User: How does this antibody Fv sit on its target, the DNA/RNA-binding protein Alba from Thermoproteota?

Target: MAVEENVVVIGKKPVTDYVLAAILLFNEGYDEVIIKGQGNNVSKAVDVYNALANRLQDGIELVDVKIDSVERGRRLVPVIEIKVRRKIV

Starting design: VH: QVQLVQSGAEVKKPGASVKVSCKGSGYYIFYRSMHWVRQAPGQRLEWIGEINPLYDSIKYNQKFKGRVTLTVDISASTAYMELSSLRSEDTAVYYCARMLGKKGKDIWGQGTLVTVSS VL: DVVMTQSPLSLPVTPGEPASISCRSSQSLLDSNGNIYLNWYLQKPGQSPQLLIYGASNRFSGVPDRFSGSGSGTDFTLKISRVEAEDVGVYYCMQDLESPYTFGQGTKVEIK

A model of the two together, with the target as the first chain:
Amino acid sequence: MAVEENVVVIGKKPVTDYVLAAILLFNEGYDEVIIKGQGNNVSKAVDVYNALANRLQDGIELVDVKIDSVERGRRLVPVIEIKVRRKIV
Amino acid sequence: QVQLVQSGAEVKKPGASVKVSCKGSGYYIFYRSMHWVRQAPGQRLEWIGEINPLYDSIKYNQKFKGRVTLTVDISASTAYMELSSLRSEDTAVYYCARMLGKKGKDIWGQGTLVTVSS
Amino acid sequence: DVVMTQSPLSLPVTPGEPASISCRSSQSLLDSNGNIYLNWYLQKPGQSPQLLIYGASNRFSGVPDRFSGSGSGTDFTLKISRVEAEDVGVYYCMQDLESPYTFGQGTKVEIK
């Protein structure tokens, strides 16, 4: 396993935990953070992005949203990746 | 500022257990992996395992064959490493560390000497 | 487990002289994306290890430019262009390609 990436994978923790993790990644000096949700966590990934955007407002911008599916057994699992960039102020 | 402060030196008998604590700055210890590494006198560094409390992920070096348990107490901002069934060869300095190269922070605790004596 | 082998294990130097430390891994540390999973640490006397080089050749923040790393695959080198008194300690290479992460034996650099 290499150096940890600038990705926040959304799971069962509260939205506020993931928002804070994203903020802390920006404070470490990453210019971009990816918020990733799969399956039941797709809507929650959007919640995390919205909460992050509400907190940081003009300090960040939405760069890209990737919407996809992956096979898990006989099911397609929805995936979202939300790329957010710190703005230079 | 993020620091890792470890519990003090311990002297144990063979067969006992030891639990080393590693206290970090609150929330920061929570969102990244905490690694544990030991160094026996005059020996190389040896990776014990890692725990990531945000993702509930734990990995162990198989050399320890279930003798090691890694935990985190989020409310106390403290990571723990417990090593059971101690042997004389477990005498070492035990470190907690955040191994975040690149843009992250690489931060090590001050070390905890564990002495296992007959 | 990936075995990391350093040479020399002891390196007495005169201040101002260059120093070179070799590290060899038992398998390639280069992945299909071109990333190299070789790091160098310095442990000064009485201190915890500190990161010097990551990814074979990238200096960590705050590390003087007299330190440089090179290599790929299984053969790696750490160079100190002009050794200073503060550079004494034990240097370790470390791989983080696969678990368990493993370190070399260490190279003790000391003033002669």
């Amino acid at each position: 396993m290499a150096v940890e990436e600038n990705v926040v994978v959304i799971g069962k923790k509260p939205v506020t935990d993931y928002v804070l993790a994203a903020i802390l990644l920006f404070n470490e000096g990453y210019d971009e953070v990816i918020i990733k949700g799969q399956g039941n966590n797709v809507s929650k990934a959007v919640d995390v992005y919205n909460a992050l955007a509400n907190r940081l407002q003009d300090g960040i911008e939405l760069v890209d949203v990737k919407i996809d599916s992956v096979e898990r057994g006989r099911r397609l699992v929805p995936v979202i990746e939300i790329k957010v960039r710190r703005k230079i102020v | 500022q993020v620091q890792l402060v470890q519990s003090g030196a311990e002297v144990k008998k063979p067969g006992a257990s030891v639990k080393v604590s590693c206290k970090g700055s609150g929330y920061y210890i929570f969102y990244r992996s905490m690694h544990w590494v030991r160094q026996a006198p005059g020996q190389r560094l040896e990776w014990i395992g890692e725990i990531n409390p945000l993702y509930d992920s734990i990995k162990y070096n198989q050399k320890f064959k279930g003798r090691v348990t890694l935990t985190v107490d989020i409310s106390a901002s403290t990571a723990y490493m417990e090593l059971s069934s101690l042997r004389s060869e477990d005498t070492a300095v035990y470190y907690c560390a955040r191994m975040l190269g690149k843009k992250g922070k690489d931060i090590w605790g001050q070390g905890t000497l564990v002495t296992v004596s007959s | 487990d990936v075995v990391m082998t350093q040479s020399p294990l002891s390196l007495p130097v005169t201040p101002g002289e260059p120093a070179s430390i070799s590290c060899r891994s038992s398998q390639s540390l280069l992945d299909s994306n071109g990333n190299i999973y070789l790091n160098w640490y310095l442990q000064k006397p009485g201190q915890s290890p500190q990161l010097l080089i990551y990814g074979a050749s990238n200096r960590f923040s705050g590390v003087p430019d007299r330190f440089s790393g090179s290599g790929s695959g299984t053969d790696f080198t750490l160079k100190i262009s002009r050794v200073e008194a503060e550079d004494v300690g034990v240097y370790y290479c470390m791989q983080d390609l696969e678990s368990p992460y493993t370190f070399g034996q260490g190279t003790k650099v000391e003033i002669k």

Model: Every structure and outcome here is computed, not measured in an assay. HC and LC mark the binder's heavy and light chains, each numbered sequentially.

In CDR-H1, HC Y27, F30 and Y31 lie against the target's helical residues D17, L20, L24 and E28, while HC R32 forms a salt bridge with target E28. In CDR-H2, HC L54 rests on target Y18, HC Y55 hydrogen-bonds to the target's strand backbone at V7 and V9, and HC D56 pairs with target K12 and K13. HC K103 meets target Y30, and LC L97 and Y101 hydrogen-bond to target M1.

User: How does HC R32S + LC N35K affect the bound state?

Model: It is predicted to be destabilised, so the starting design stays. Serine is too short and uncharged to reproduce HC R32's salt bridge with target E28. LC N35 has no stable contact to lose, which points toward the arginine, but the mutant cannot be placed reliably and either change could contribute.

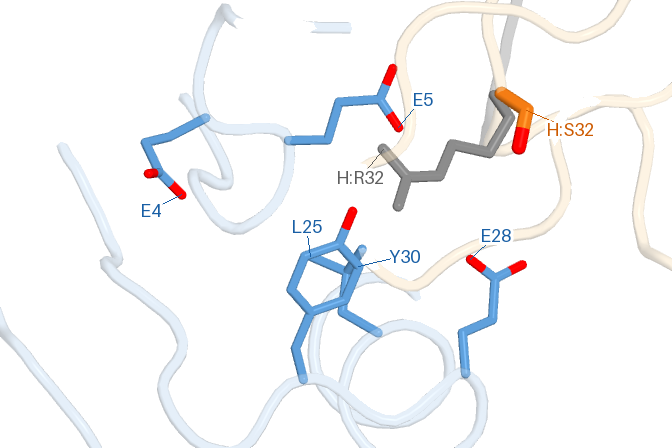
HC R32S near target E4, E5, L25, E28 and Y30, with the old side chain gray, the new orange and target residues blue. The close-ups each come from a single predicted structure, whose polar contacts are dashed; the description keeps to bonds found in a majority of the models.

User: Verdict on HC F30Y + HC K102T?

Model: Beneficial in the prediction, making this the best design so far. HC Y30 keeps a ring against target D17 and adds hydrogen bonds to target K13 and D17, plausibly because its hydroxyl suits these charged neighbours. HC T102 grazes target E5 and Y30, where lysine has no lasting contact. HC Y31 also trades target E28 for L20 and A21, while HC Y27 leaves target L24. Neither mutation can take sole credit.

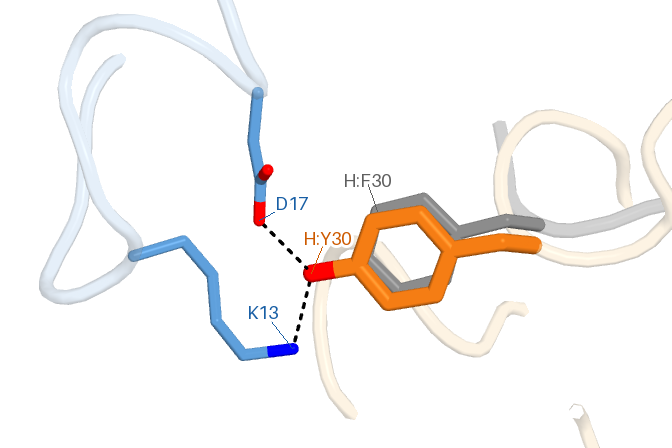
HC F30Y beside target K13 and D17.

User: Is HC Y31W + LC Y101I better, worse or the same?

Model: Far worse, as predicted, with no dependable placement. HC Y31 fits against target L20, A21 and L24, and tryptophan may be too bulky there. LC Y101 only brushes target A2, although its replacement could also matter.

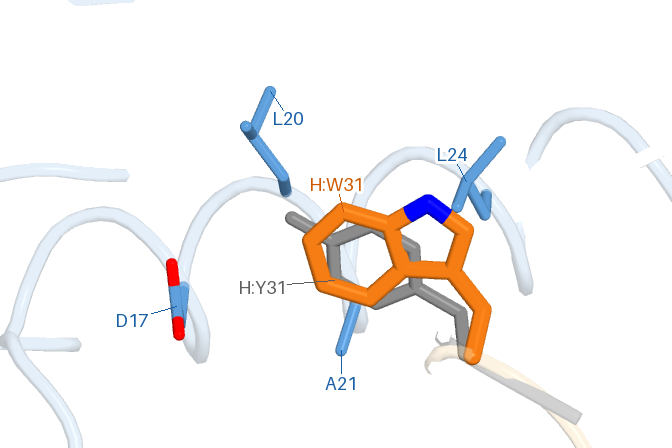
HC Y31W beside target D17, L20, A21 and L24.

User: What's the verdict on LC Y101F?

Model: Neutral, with predicted binding about unchanged, so it is not kept. The faint contact with target A2 disappears, while LC L97 gains a backbone hydrogen bond to that residue. The hydroxyl seems dispensable in this design.

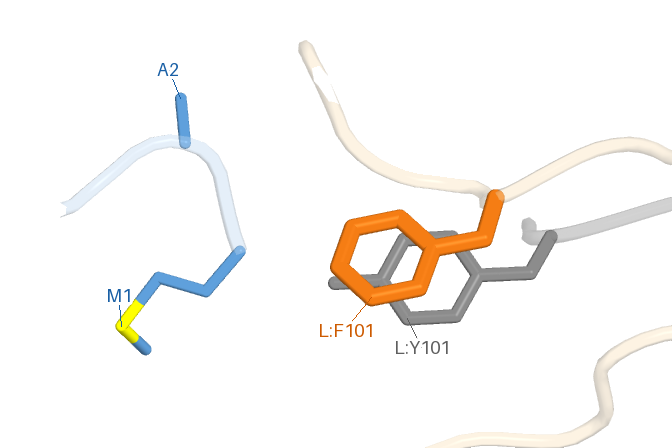
LC Y101F beside target M1 and A2.

User: What does HC Y30H + HC Y31S do to the bound state?

Model: The modelled complex is greatly destabilised, and its arrangement is uncertain. Serine probably cannot cover target L20, A21 and L24 as tyrosine does, and the shorter histidine may not reach both target K13 and D17.

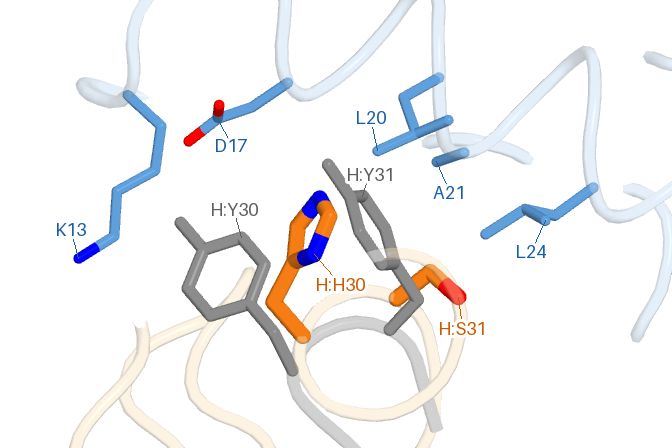
HC Y30H + HC Y31S beside target K13, D17, L20, A21 and L24.

User: Verdict on HC Y30A + LC D96E?

Model: Strongly detrimental by prediction, with no trustworthy bound structure. Alanine removes the ring and hydroxyl that engage target K13 and D17. That seems a likelier cause than lengthening LC D96, which only skims target A2, but the effects are not separated.

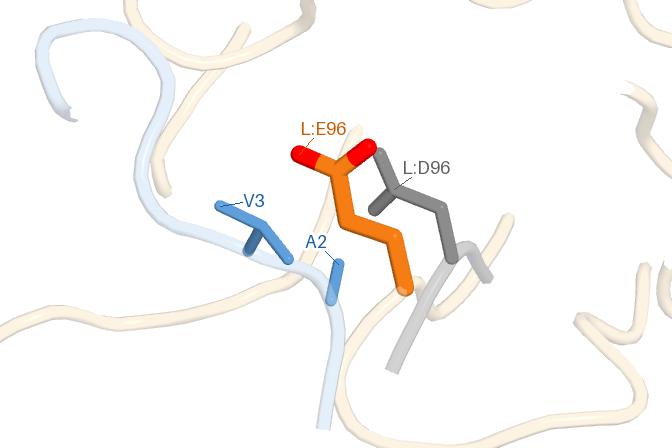
LC D96E beside target A2 and V3.

User: How does HC Y30K + HC Y31F + LC F60A compare with the best design so far?

Model: It is predicted to be far worse, and its position on the target is unresolved. Lysine at HC 30 could pair with target D17, but it lacks a ring and may repel target K13. HC 31 loses its hydroxyl, while LC F60 has no regular target contact to lose. Any of the three could contribute.

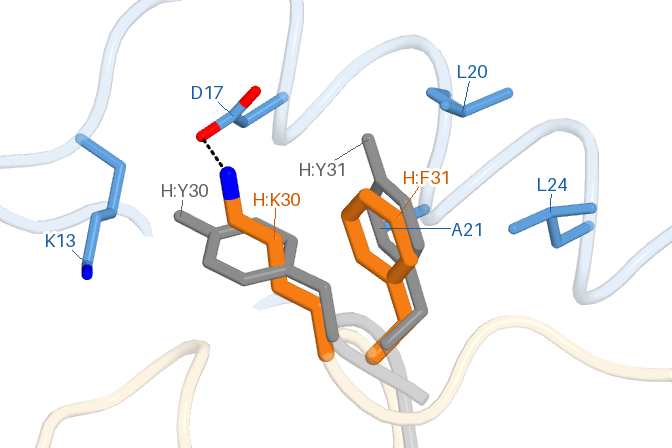
HC Y30K + HC Y31F beside target K13, D17, L20, A21 and L24.

User: What's the verdict on HC L100F?

Model: Neutral: expected binding is about the same, and leucine stays. Leucine makes no consistent contact, and phenylalanine only just reaches target A2 and E5, perhaps burying too little to help. A new salt bridge between HC R98 and target E28 brings no clear net gain.

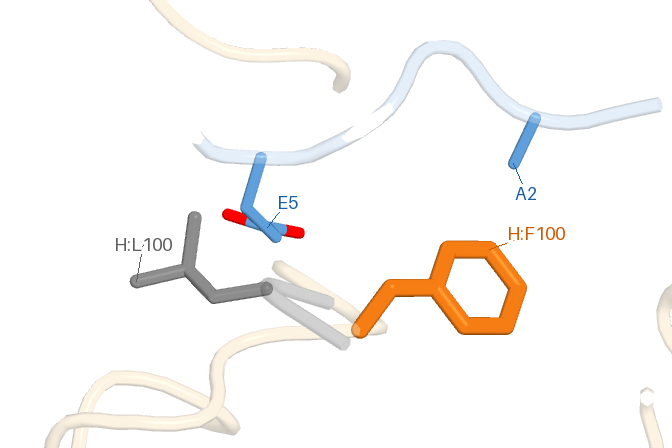
HC L100F beside target A2 and E5, with the old binder laid onto the new pose.

User: How would you characterise the impact of HC Y55E on the bound state?

Model: It is destabilised in the prediction. Glutamate still touches target V9 but loses tyrosine's hydrogen bond to that residue's backbone, and HC L54 loses its backbone bond to target K13. This single mutation suggests that the strand prefers an aromatic hydrogen-bond donor to a carboxylate, which can normally only accept.

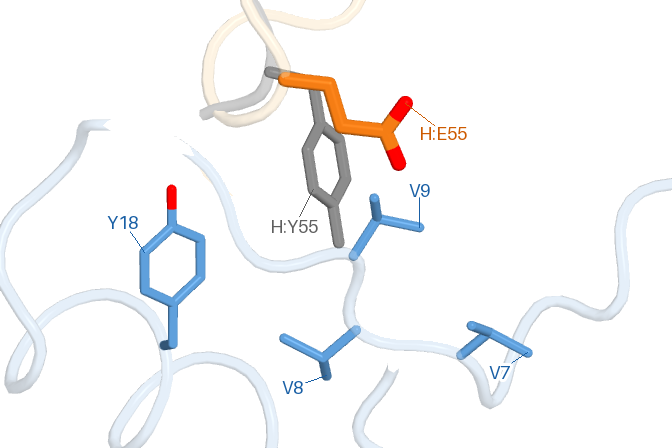
HC Y55E beside target V7, V8, V9 and Y18.

User: Verdict on HC R32Y?

Model: Neutral as computed, so it is not carried forward. A hydrogen bond to target E28 replaces the salt bridge. Positive charge therefore appears optional at HC 32, at least when another large side chain reaches the same partner.

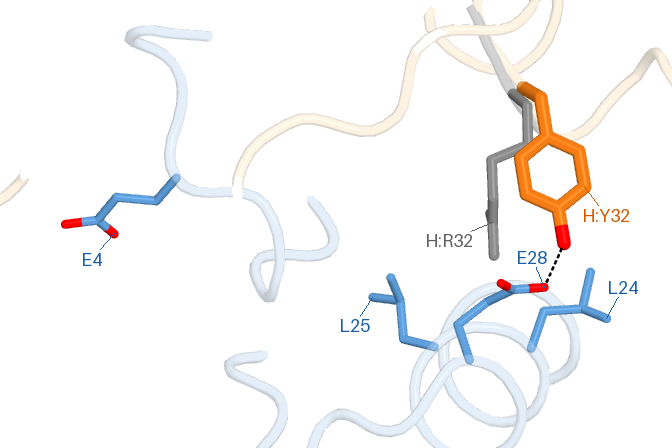
HC R32Y beside target E4, L24, L25 and E28.

User: Is HC Y28L + HC Y30F + HC Y31F better, worse or the same?

Model: Far worse in predicted binding, with no reliable pose to inspect. HC Y28 has no persistent contact beforehand, while HC 30 loses the hydroxyl facing target K13 and D17. The starting design tolerates HC F30, however, so the other mutations probably contribute. HC Y31's packing alone does not explain why phenylalanine would fall short.

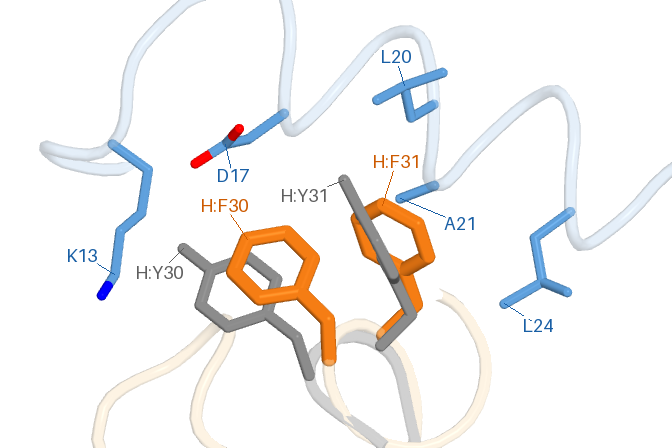
HC Y30F + HC Y31F beside target K13, D17, L20, A21 and L24.

User: What's the verdict on LC D31Y?

Model: Favourable: predicted binding improves, and this becomes the best design so far. The aspartate in CDR-L1 has no stable partner, whereas tyrosine lies against target M1. Its broad ring probably offers methionine a nonpolar surface that a short acid cannot.

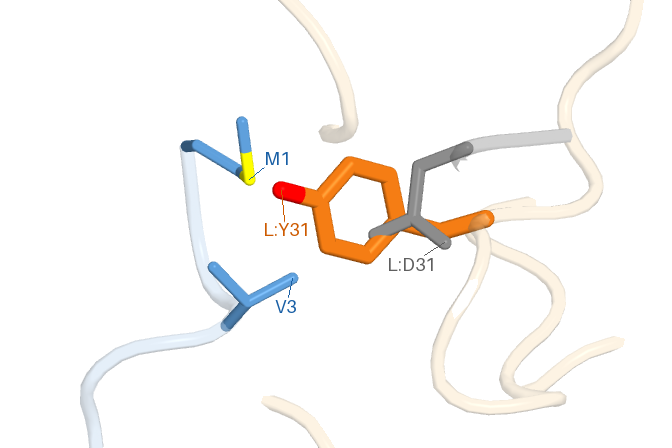
LC D31Y beside target M1 and V3.

User: How does HC Y30Q + LC Y31F affect the bound state?

Model: It is predicted to be strongly destabilised. HC Q30 loses hold of target K13 and D17, and LC F31 no longer rests on target M1. HC L54's backbone bond to target K13 also goes, although HC Y31 gains a hydrogen bond to target D17. Polarity alone may be insufficient at HC 30, but both sites lose contacts.

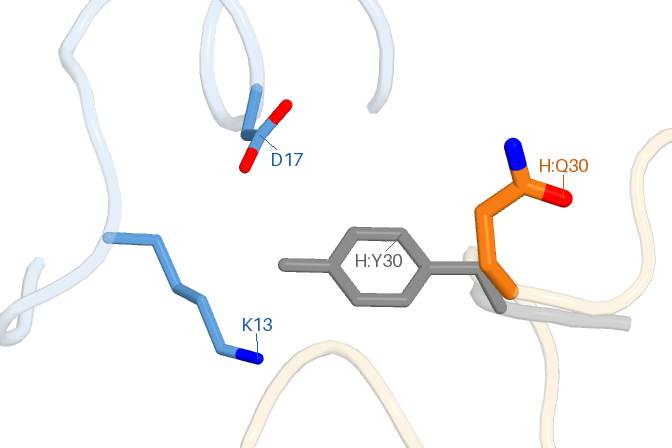
HC Y30Q beside target K13 and D17.

User: Verdict on HC R32S + HC T102E + LC L97F?

Model: Highly detrimental as modelled, leaving the pose uncertain. Serine again gives up the salt bridge to target E28, HC E102 may repel target E5, and LC F97 may crowd target M1 where leucine fits. None of these possible causes is isolated.

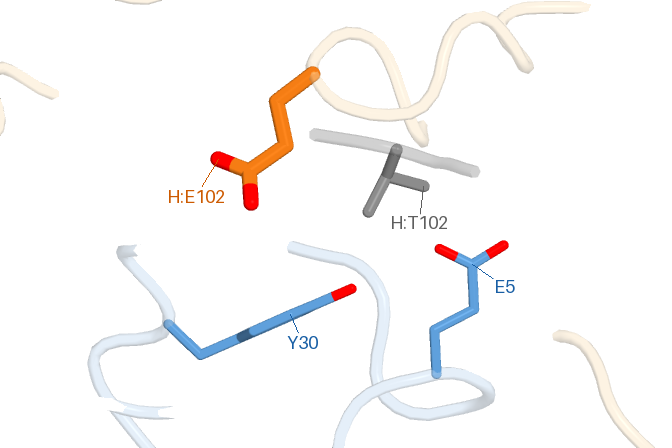
HC T102E beside target E5 and Y30.

User: Is HC R32F + HC S33Y + LC L97I better, worse or the same?

Model: Better by prediction, and all three are kept. HC F32 lies against target E28, as HC L100 now does, while HC K105 supplies the salt bridge. HC Y33 lightly touches target M1 and E4, where serine has no steady partner. LC I97 only grazes target M1 and V3, in place of leucine's firmer contact with M1.

The gains around target E28 may outweigh other losses: HC Y30's bond to target K13, HC Y55's bond to target V9 and LC Y31's contact with target M1. The credit belongs to the combination.

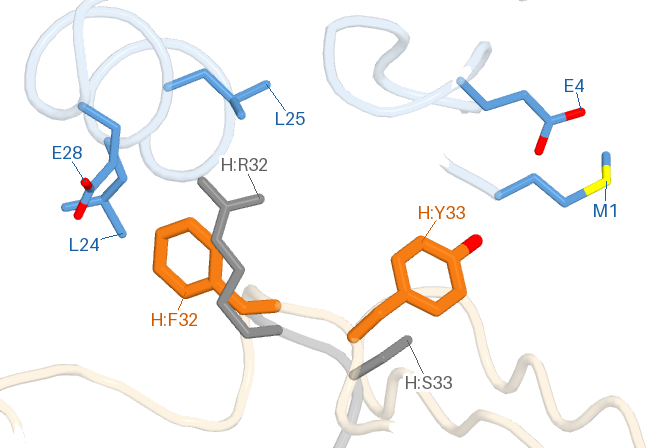
HC R32F + HC S33Y beside target M1, E4, L24, L25 and E28.

User: Which design is best overall?

Model: The one carrying HC F30Y + HC R32F + HC S33Y + HC K102T + LC D31Y + LC L97I. It is predicted to bind far better than the start, with moderate confidence in its interface.

Final design: VH: QVQLVQSGAEVKKPGASVKVSCKGSGYYIYYFYMHWVRQAPGQRLEWIGEINPLYDSIKYNQKFKGRVTLTVDISASTAYMELSSLRSEDTAVYYCARMLGTKGKDIWGQGTLVTVSS VL: DVVMTQSPLSLPVTPGEPASISCRSSQSLLYSNGNIYLNWYLQKPGQSPQLLIYGASNRFSGVPDRFSGSGSGTDFTLKISRVEAEDVGVYYCMQDIESPYTFGQGTKVEIK

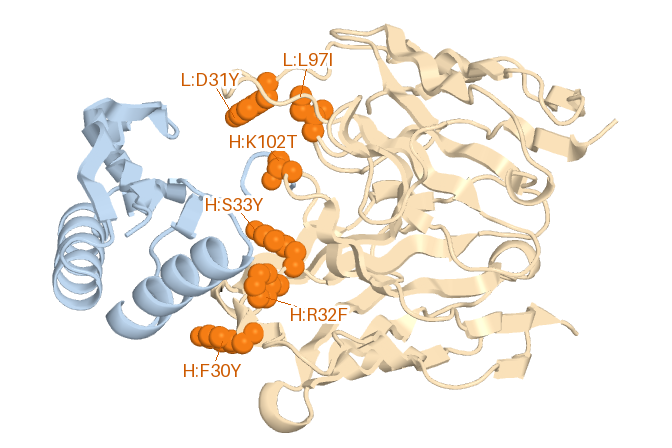
The final complex, target pale blue and binder pale orange, with side chains that differ from the start as orange spheres.

User: What does this target want from a binder?

Model: The predictions favour tyrosines at HC 30 and 31, covering target D17 and the nonpolar helical patch at L20, A21 and L24. HC 32 appears to need a large side chain against target E28, whose charge HC R98 and K105 can meet. The favoured design keeps HC L54 on target Y18, aromatic HC Y55 along the strand and acidic HC D56 by target K12 and K13. Small, polar HC T102 hydrogen-bonds to target E5 and Y30, while LC Y31, Y37 and Y101 cover the target's N-terminus.

The predictions argue against glutamate at HC 55. They also disfavour serine at HC 32 and replacing either tyrosine at HC 30 or 31, although those warnings rest on combined mutations.